The target is an RNA polymerase sigma factor 70 region 4 type 2 domain-containing protein from Arcobacter sp. FWKO B, or possibly one domain of it: MAVLDITGAVASNIKILQGELKNEKELIEVLKKRLTKKEFKVFVAMEEGIDESKIADMVKMDEDGVAETYQTVIKKLNQEKLKQELTL

The starting binder is a 123-residue nanobody (VHH): QVQLVETGGGLVQAGGSLRLSCAASGSTFDLLLTGWFRQAPGKEREFVATINFVKDTTYYADSVKGRFTISRDNGKNMVYLQMHSLKPEDTAIYYCAANDWSLRFGPESIDYWGQGTQVTVSS

Predicted complex (target, then binder):
């Protein structure tokens, strides 16, 4: 049982993806190295469609902080170095 | 790091009720999934129930549906397992479990385990 299709969520947020993403387990290991726990939780919750106000309460930050955190994750996912680490 | 401590286990007669509690400490606002497993003597650890903090959804093993209820109190970092209509086959060590990175809730995918609390259901 899984919270989110993390592979699909990552793929849908990369503008230009060349190659296949690593499997879920290996993909999460890369994300651990490049994201903070807070960044990861914000990304998961946003991709599950949870309202920013509820996410803010969950992670103990204001809504602007949640939005900025999410944008930081999207920027990181689109860096060439991280894309190379995420793919086979 | 997250630490999990179970309480509320004990001896109860068949048909009785127990409420297990799991106190979480450390970076608990980071948790995505929490729940319960159990292990009877000579058997593999098996899934009992989980609650998804992101969506507030719950899932139960078929063997406990309708008898067990998982709930949480985020303000106190507590997860509960309310058990009703207990049977001798519910006898096991019950483990609290939690994930901060893993998005799956199988025994091989658990980030943190508690020490366990014994539940014994007599005939």
């Amino acid at each position: 049982m899984a919270v989110l299709d993390i592979t699909g969520a990552v793929a849908s947020n990369i503008k230009i993806l060349q190659g296949e993403l690593k499997n879920e387990k290996e993909l999460i290991e890369v994300l651990k190295k490049r994201l903070t726990k807070k960044e990861f939780k914000v990304f998961v919750a946003m991709e599950e469609g949870i309202d920013e106000s509820k996410i803010a309460d969950m992670v103990k930050m204001d809504e602007d902080g949640v939005a900025e955190t999410y944008q930081t994750v999207i920027k990181k996912l689109n860096q060439e170095k991280l894309k190379q680490e995420l793919t086979l | 790091q997250v630490q999990l401590v179970e309480t509320g286990g004990g001896l109860v007669q068949a048909g009785g009720s127990l409420r297990l509690s799991c106190a979480a400490s450390g970076s608990t606002f980071d948790l995505l999934l929490t729940g319960w497993f159990r292990q009877a003597p000579g058997k593999e650890r098996e899934f009992v129930a989980t609650i998804n903090f992101v969506k507030d959804t719950t899932y139960y093993a078929d063997s406990v549906k309708g008898r067990f209820t998982i709930s949480r109190d985020n303000g106190k970092n507590m997860v509960y397992l309310q058990m009703h209509s207990l049977k001798p086959e519910d006898t096991a060590i019950y483990y609290c479990a939690a994930n901060d990175w893993s998005l799956r809730f199988g025994p091989e995918s658990i980030d943190y385990w508690g020490q366990g609390t014994q539940v014994t259901v007599s005939s």

The site combines the target's N-terminal loop, beginning at Met1, with a helical surface where hydrophobic residues such as Ile6, Ile28 and Phe40 lie among charged ones such as Glu24, Lys32 and Glu48. All three variable loops of the nanobody, CDR1, CDR2 and CDR3, touch this site at the outset. Numbering is sequential along each chain and follows no antibody scheme.

Every structure and effect on binding described here is a computed estimate, presumably reasonable but never measured. Each mutant is made from, and compared with, the best design so far, called the parent. All replacements are in the binder.

## Mutant 1: position 53

What is F53W likely to do to binding? Likely nothing, according to the prediction. In CDR2, Phe53 only grazes target Met58, whereas the larger tryptophan rests against both Met58 and Lys41 of the target. The added contact brings no evident benefit, so the parent stays.

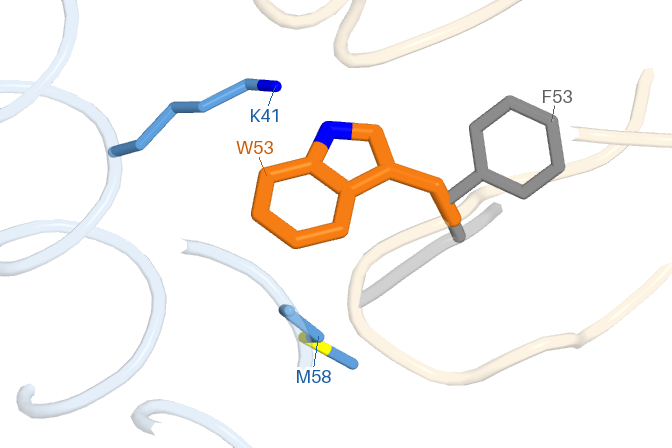
F53W beside target Lys41 and Met58, with the old side chain gray, the new one orange and target residues blue. Each close-up shows one of several predicted models, with close polar atoms joined by dashes; the text counts only contacts that most of the models share.

## Mutant 2: positions 103 and 104

Does L103F+R104T improve binding to the target? No, it is a predicted regression. In the parent's CDR3, Leu103 nestles among target Val3, Ile6, Ile28 and Phe40, and Arg104 forms a salt bridge with target Glu24. The mutant cannot be placed reliably, and this pair alone does not show which replacement is responsible.

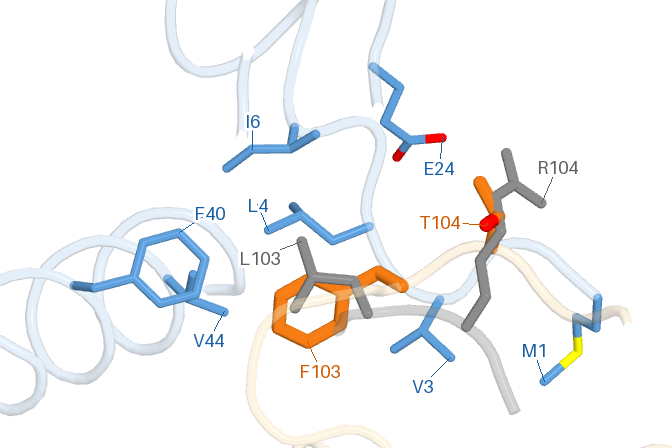
L103F+R104T with target Val3, Ile6, Glu24, Phe40 and their neighbors.

## Mutant 3: position 104

Is the R104T mutant a weaker or stronger partner for the target? Weaker, the prediction suggests, and its pose is uncertain. Threonine is short and uncharged, so it cannot reproduce the salt bridge from Arg104 to target Glu24. This particular parent may depend on that bridge, or on the arginine's contact with target Ala2.

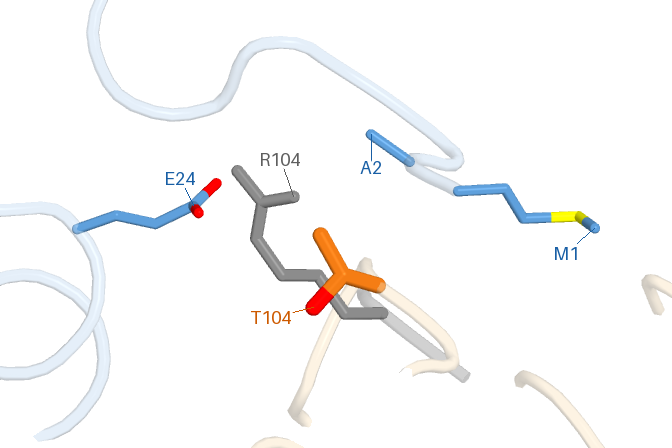
R104T beside target Met1, Ala2 and Glu24.

## Mutant 4: position 101

What is the verdict on W101Y? Highly detrimental, as computed. Trp101 in CDR3 spreads across target Leu31, Lys32, Thr36, Lys37 and Phe40. With tyrosine, no dependable pose emerges. In the starting arrangement, a smaller, more polar ring may be a poor match for that patch.

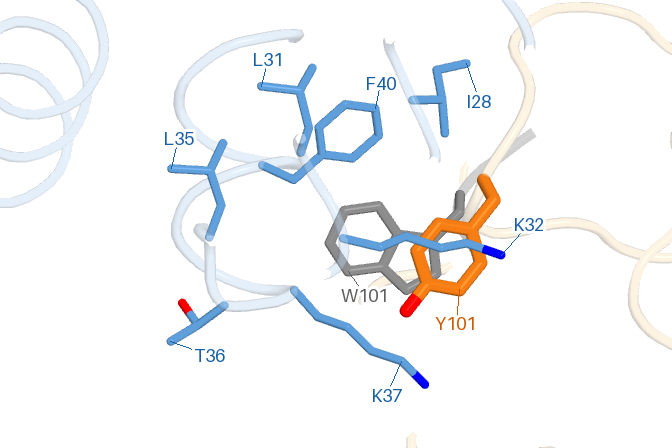
W101Y laid onto the parent's pose, near target Leu31, Lys32, Thr36, Lys37 and Phe40.

## Mutant 5: position 33

What does L33M do to the strength of the complex? It is predicted to weaken it greatly. Leu33 in CDR1 leans on target Val3, and the mutant has no well-defined placement. Methionine is also hydrophobic, but it is unbranched and more flexible, which suggests that leucine's shape matters here.

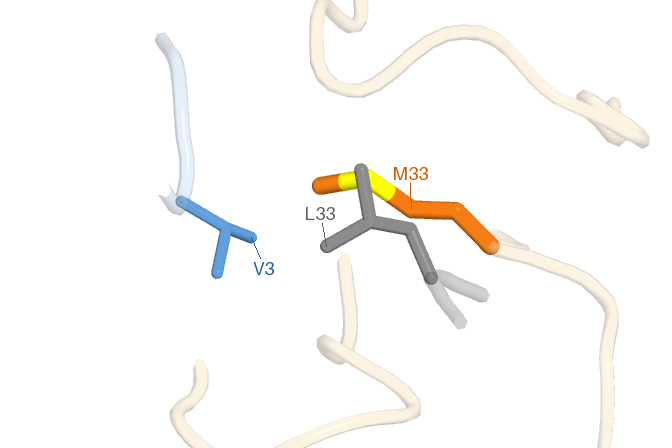
L33M beside target Val3.

## Mutant 6: positions 55 and 103

Is binding up, down or flat after K55I+L103F? Up, in the prediction, and this mutant becomes the parent. In CDR2, Lys55 gives up a salt bridge with target Glu48, while isoleucine lies against target Val44, Ala45, Glu48 and Met58. In CDR3, Phe103 keeps leucine's contacts with target Ile6, Ile28 and Phe40 and reaches Leu4 and Val44. Its backbone hydrogen bonds now involve target Leu4 and Glu24 as well as Val3.

The pose also shifts: binder Leu32 moves from target Lys41 toward Ile28, and binder Val54 gains target Lys41 and Val44. Both replacements plausibly suit this hydrophobic surface, but neither can be credited alone.

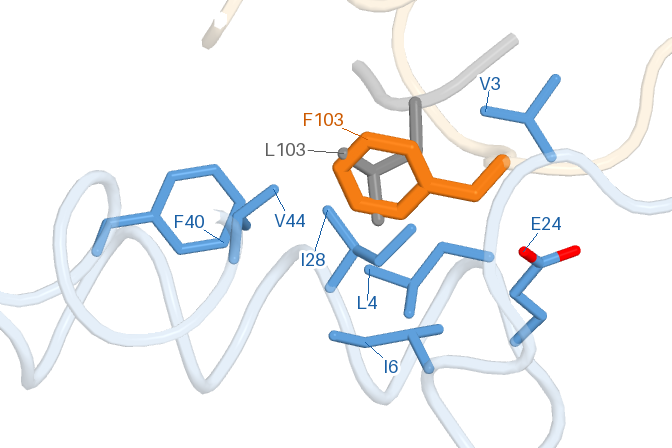
L103F among target Val3, Leu4, Ile6, Glu24, Ile28, Phe40 and Val44.

## Mutant 7: positions 32 and 52

What is L32Q+N52T likely to do to binding? It is expected to diminish it sharply. Leu32 in CDR1 sits against target Ile28 and Phe40, while Asn52 in CDR2 lightly brushes target Val3, Val44 and Glu48. A polar glutamine may suit that hydrophobic patch poorly, but the mutant's pose is unresolved and the two effects cannot be separated.

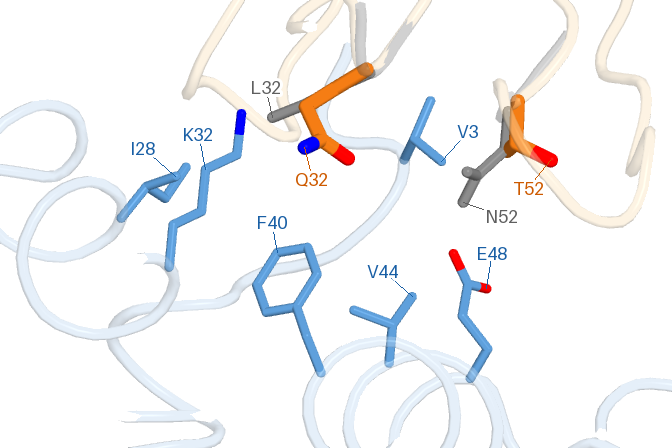
L32Q+N52T laid onto the parent's pose, near target Val3, Ile28, Phe40, Val44 and Glu48.

## Mutant 8: positions 30 and 50

Does D30V+T50P represent an improvement in binding? No, a large regression is predicted. Asp30 in CDR1 has a backbone hydrogen bond with target Lys32, and Thr50 in CDR2 scarcely meets target Val3. The mutant finds no convincing placement. Proline might distort the strand leading into CDR2, though the valine could also contribute.

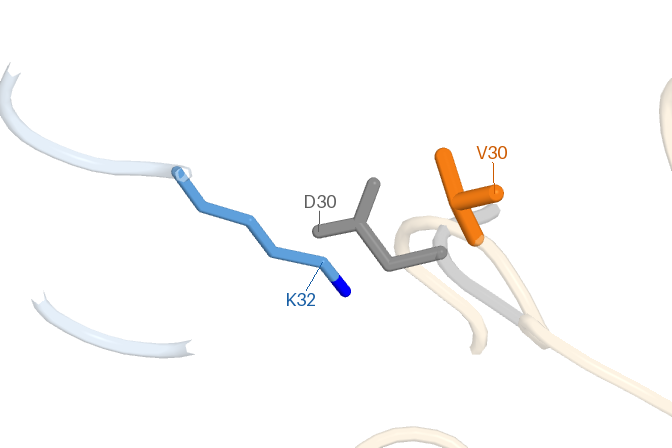
D30V laid onto the parent's pose, beside target Lys32.

## Mutant 9: positions 30 and 105

Is the D30S+F105P mutant a weaker or stronger partner? Much weaker, it appears from the prediction. Binder Ser30 preserves the backbone hydrogen bond with target Lys32. In CDR3, Pro105 touches target Val3 but loses the backbone pairing that Phe105 has with target Met1. Binder Leu33 also leaves target Val3, and binder Trp101 trades target Ile28 and Glu29 for Glu24. Proline's lack of an amide hydrogen is a plausible cause, although it is not tested alone.

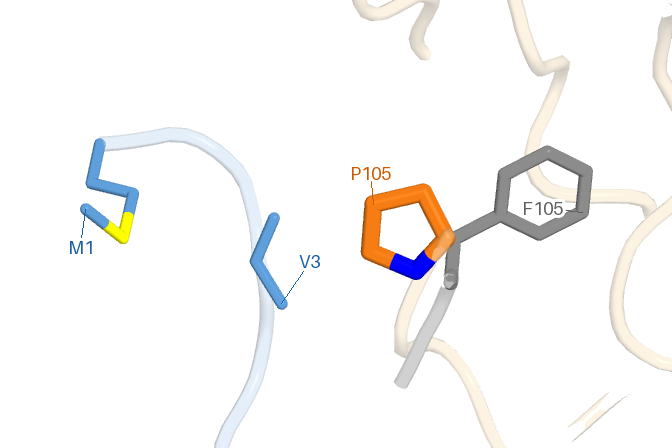
F105P beside target Met1 and Val3.

## Mutant 10: position 103

What is the verdict on F103Y? Strongly detrimental to modelled binding. Binder Tyr103 retains much of the hydrophobic contact but loses target Phe40 and the backbone bond to target Leu4. Binder Val54 and Ile55 both lose their hold on target Val44. The only addition is a hydroxyl, which probably fits badly in these nonpolar surroundings.

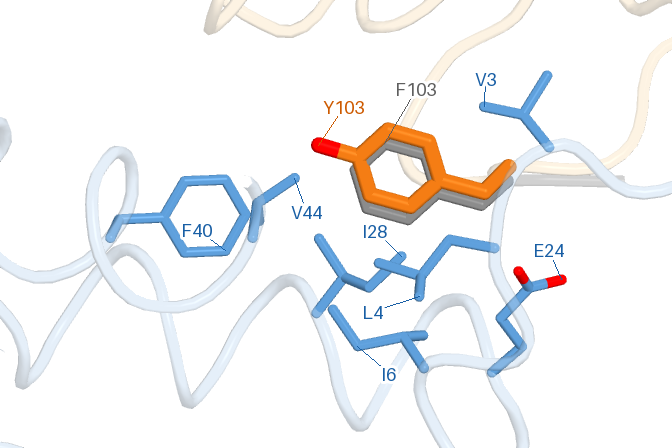
F103Y among target Val3, Leu4, Ile6, Glu24, Ile28, Phe40 and Val44.

## Mutant 11: positions 32 and 104

What does L32R+R104M do to the strength of the complex? It weakens it severely in the prediction. The parent's Leu32 contacts target Ile28 and Phe40, and its Arg104 rests on target Ala2. Bringing a charge to the hydrophobic patch may be costly, but without a trustworthy pose or separate tests the cause stays open.

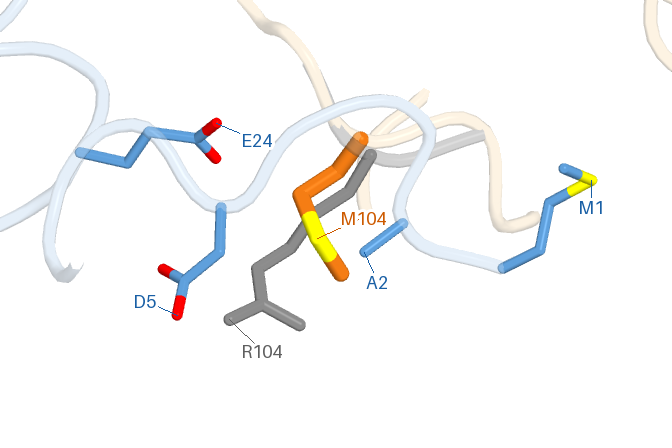
R104M laid onto the parent's pose, near target Met1, Ala2, Asp5 and Glu24.

## Mutant 12: position 59

Is binding up, down or flat after Y59H? Flat, as computed, so the parent stays. Histidine in CDR2 keeps the contacts that Tyr59 makes with target Met1 and Val3 but drops the hydrogen bond to target Glu48. Binder Thr57 picks up a bond to that same glutamate, which may compensate.

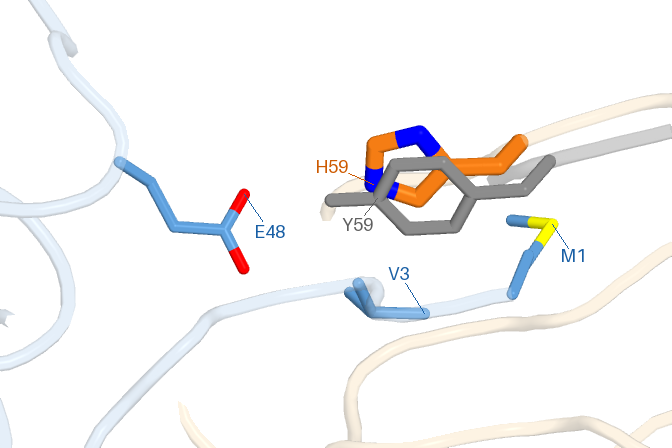
Y59H beside target Met1, Val3 and Glu48.

## Mutant 13: positions 30 and 32

What is D30R+L32Y likely to do to binding? It is predicted to diminish it greatly. In CDR1, Tyr32 keeps target Ile28 and Phe40 and adds packing and a hydrogen bond with target Lys32. Binder Asp111 gains a salt bridge with target Lys25. However, binder positions 30 and 100 lose their backbone bonds with target Lys32, and Arg30 finds no lasting partner. Repulsion between that arginine and the lysine is one possible explanation.

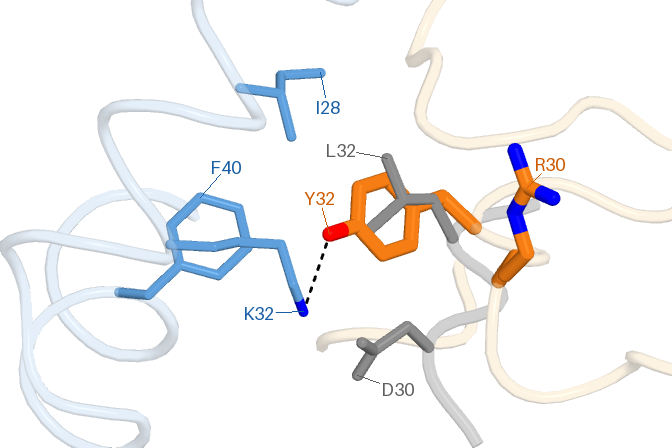
D30R+L32Y beside target Ile28, Lys32 and Phe40.

## Mutant 14: position 101

Does W101G improve binding to the target? Yes, it is a predicted improvement, and the mutant becomes the parent. In the shifted pose, binder Trp101 lies along target Lys25, Ile28, Glu29 and Lys32, whereas glycine only skims that helix. Binder Asp30 gains a salt bridge with target Lys32, binder Asp100 loses its backbone bond there, and binder Leu32 leaves target Phe40.

The contacts do not readily explain the gain. Perhaps removing a bulky ring from a largely charged surface lets CDR3 settle. W101Y, by contrast, keeps a ring and is tested in a parent with a different pose.

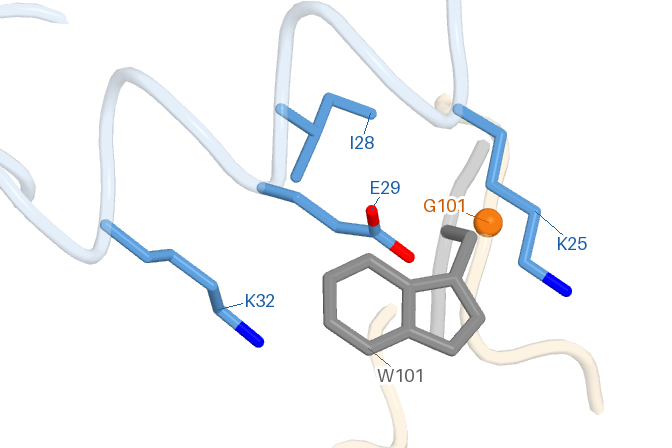
W101G beside target Lys25, Ile28, Glu29 and Lys32.

## Mutant 15: position 33

Is the L33A mutant a weaker or stronger partner? Far weaker, by the prediction. Unlike leucine, alanine makes no steady contact with target Val3. Binder Phe103 also loses its backbone bonds with target Val3 and Leu4, and binder Arg104 leaves target Ala2. Together with L33M, this suggests that Leu33 helps hold the target's N-terminal loop in line with CDR3.

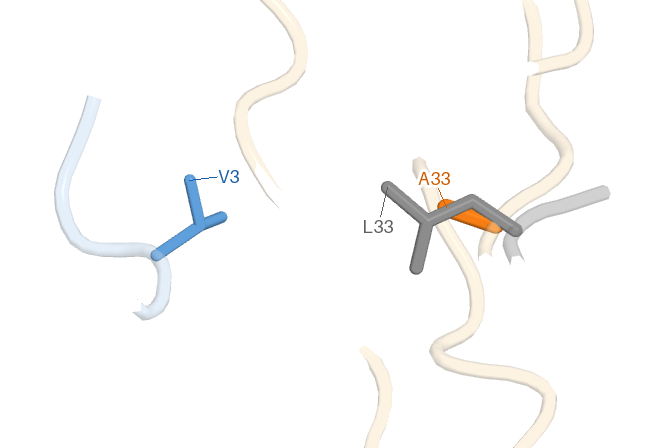
L33A beside target Val3.

## Mutant 16: positions 32 and 55

What is the verdict on L32V+I55F? Detrimental, as modelled. The shorter binder Val32 loses target Ile28, and the salt bridge from binder Asp30 to target Lys32 disappears. Binder Phe55 keeps target Ala45 but exchanges Lys41, Val44 and Glu48 for the target's Ile50, Ile55 and Met58. The ring may be too large for isoleucine's niche, though either replacement could be responsible.

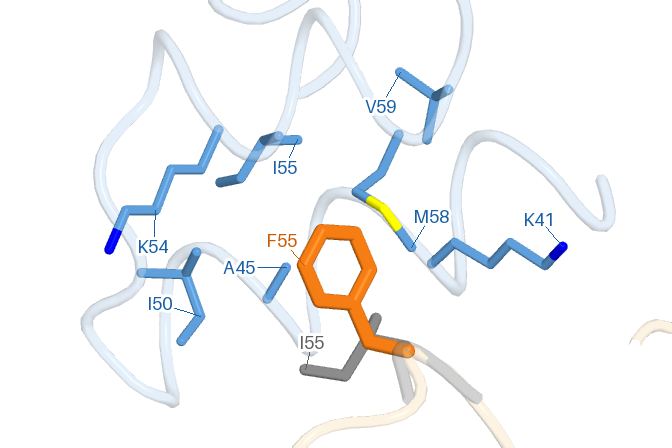
Binder I55F among target Lys41, Ala45, Ile50, Ile55, Met58 and their neighbors.

## Mutant 17: position 104

What does R104T do to the strength of the complex with the current parent? Nothing notable is predicted, and the parent stays. Binder Arg104 contacts target Ala2 and pairs with target Glu24, while threonine only brushes these and Met1. The same replacement is unfavorable in the starting design, so the remodelled interface seems less reliant on the arginine.

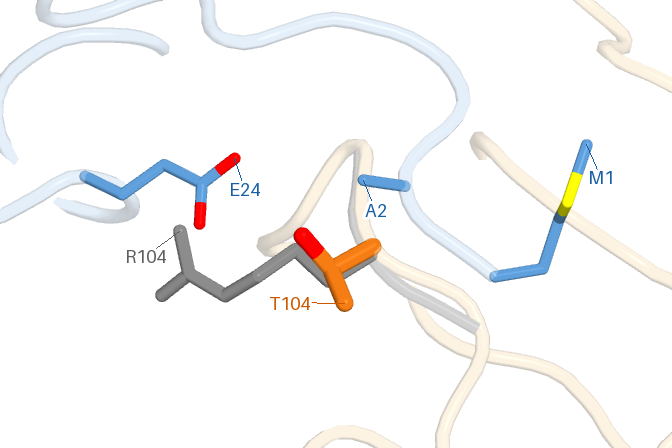
R104T near target Met1, Ala2 and Glu24.

## Mutant 18: positions 100 and 104

Is binding up, down or flat after D100T+R104T? Up, as computed, and both replacements are carried forward. In CDR3, Asp100 grazes target Lys25, and Thr100 grazes target Ile28 instead. Binder Thr104 again gives up the salt bridge with target Glu24. Binder Asp30 loses its bridge with target Lys32, and binder Leu32 loses target Ile28.

Since R104T alone is neutral in this parent, D100T appears to make the difference, by itself or together with Thr104. The contacts do not reveal why.

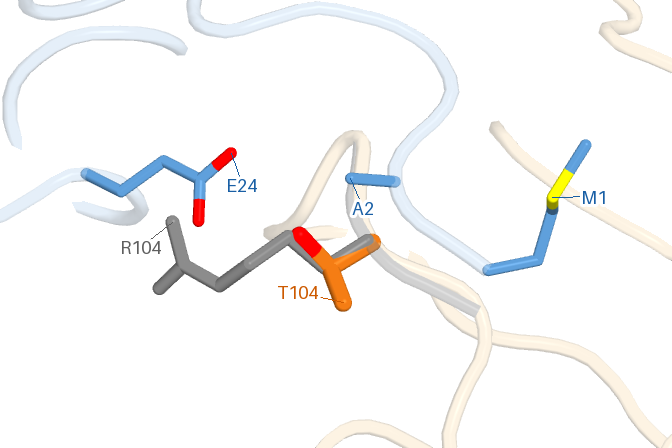
R104T with target Met1, Ala2 and Glu24.

## Mutant 19: position 103

What is F103I likely to do to binding? It is expected to diminish it drastically. Binder Phe103 spans target Leu4, Ile6, Ile28, Phe40 and Val44, and with isoleucine the pose becomes uncertain. A smaller side chain that branches next to the backbone probably fills this pocket poorly and may disturb the nearby backbone hydrogen bonds.

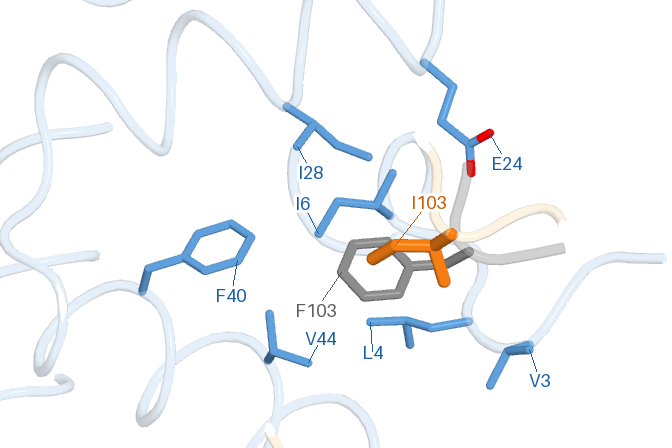
F103I among target Val3, Leu4, Ile6, Glu24, Ile28, Phe40 and Val44.

## What this target wants

The best design is mutant 18, which carries K55I+D100T+W101G+L103F+R104T relative to the start. It is predicted to bind far better than the starting nanobody, with a confidently modelled interface.

Its sequence is: QVQLVETGGGLVQAGGSLRLSCAASGSTFDLLLTGWFRQAPGKEREFVATINFVIDTTYYADSVKGRFTISRDNGKNMVYLQMHSLKPEDTAIYYCAANTGSFTFGPESIDYWGQGTQVTVSS

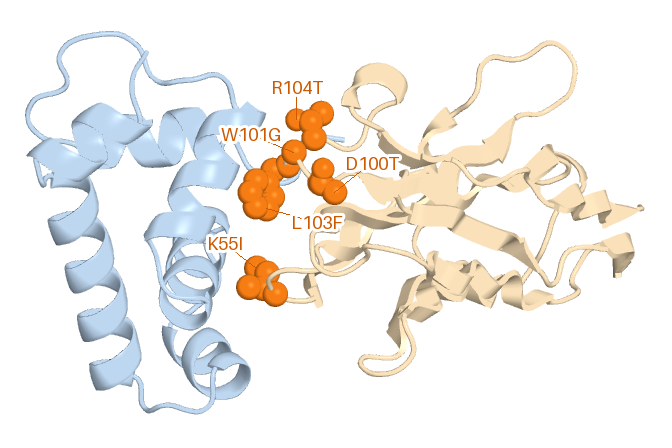
The final complex, with the target pale blue, the binder pale orange and side chains that differ from the start as orange spheres.

The predictions favor a binder that grips the target's N-terminal loop and fills the adjoining hydrophobic pocket. Binder Phe103 does both, pairing its backbone with target Val3 and Leu4 while its ring meets target Ile6, Ile28, Phe40 and Val44. Binder Leu33 supports target Val3, the backbone of binder Phe105 bonds to target Met1, and binder Phe47 and Tyr59 lie against that methionine.

In CDR2, they favor moderately sized hydrophobic side chains, Val54 and Ile55, against the target helix around Val44. Polar binder residues Asn52, Thr57 and Tyr59 hydrogen-bond to target Glu48, and histidine is tolerated at 59. In the shifted pose, small residues suit the rest of the CDR3 contact: Thr100, Gly101, Ser102, which bonds to target Glu24, and Thr104. The final interface keeps none of the starting salt bridges.

The predictions argue against tyrosine or isoleucine at binder position 103, methionine or alanine at 33 and, in the starting pose, tyrosine at 101. Less certainly, because the replacements come in pairs, they disfavor proline at 50 or 105, phenylalanine at 55, and the changes tried at 30 and 32. Extra contact does not by itself improve predicted binding, and a replacement disfavored in one pose can be worth trying again once the pose moves.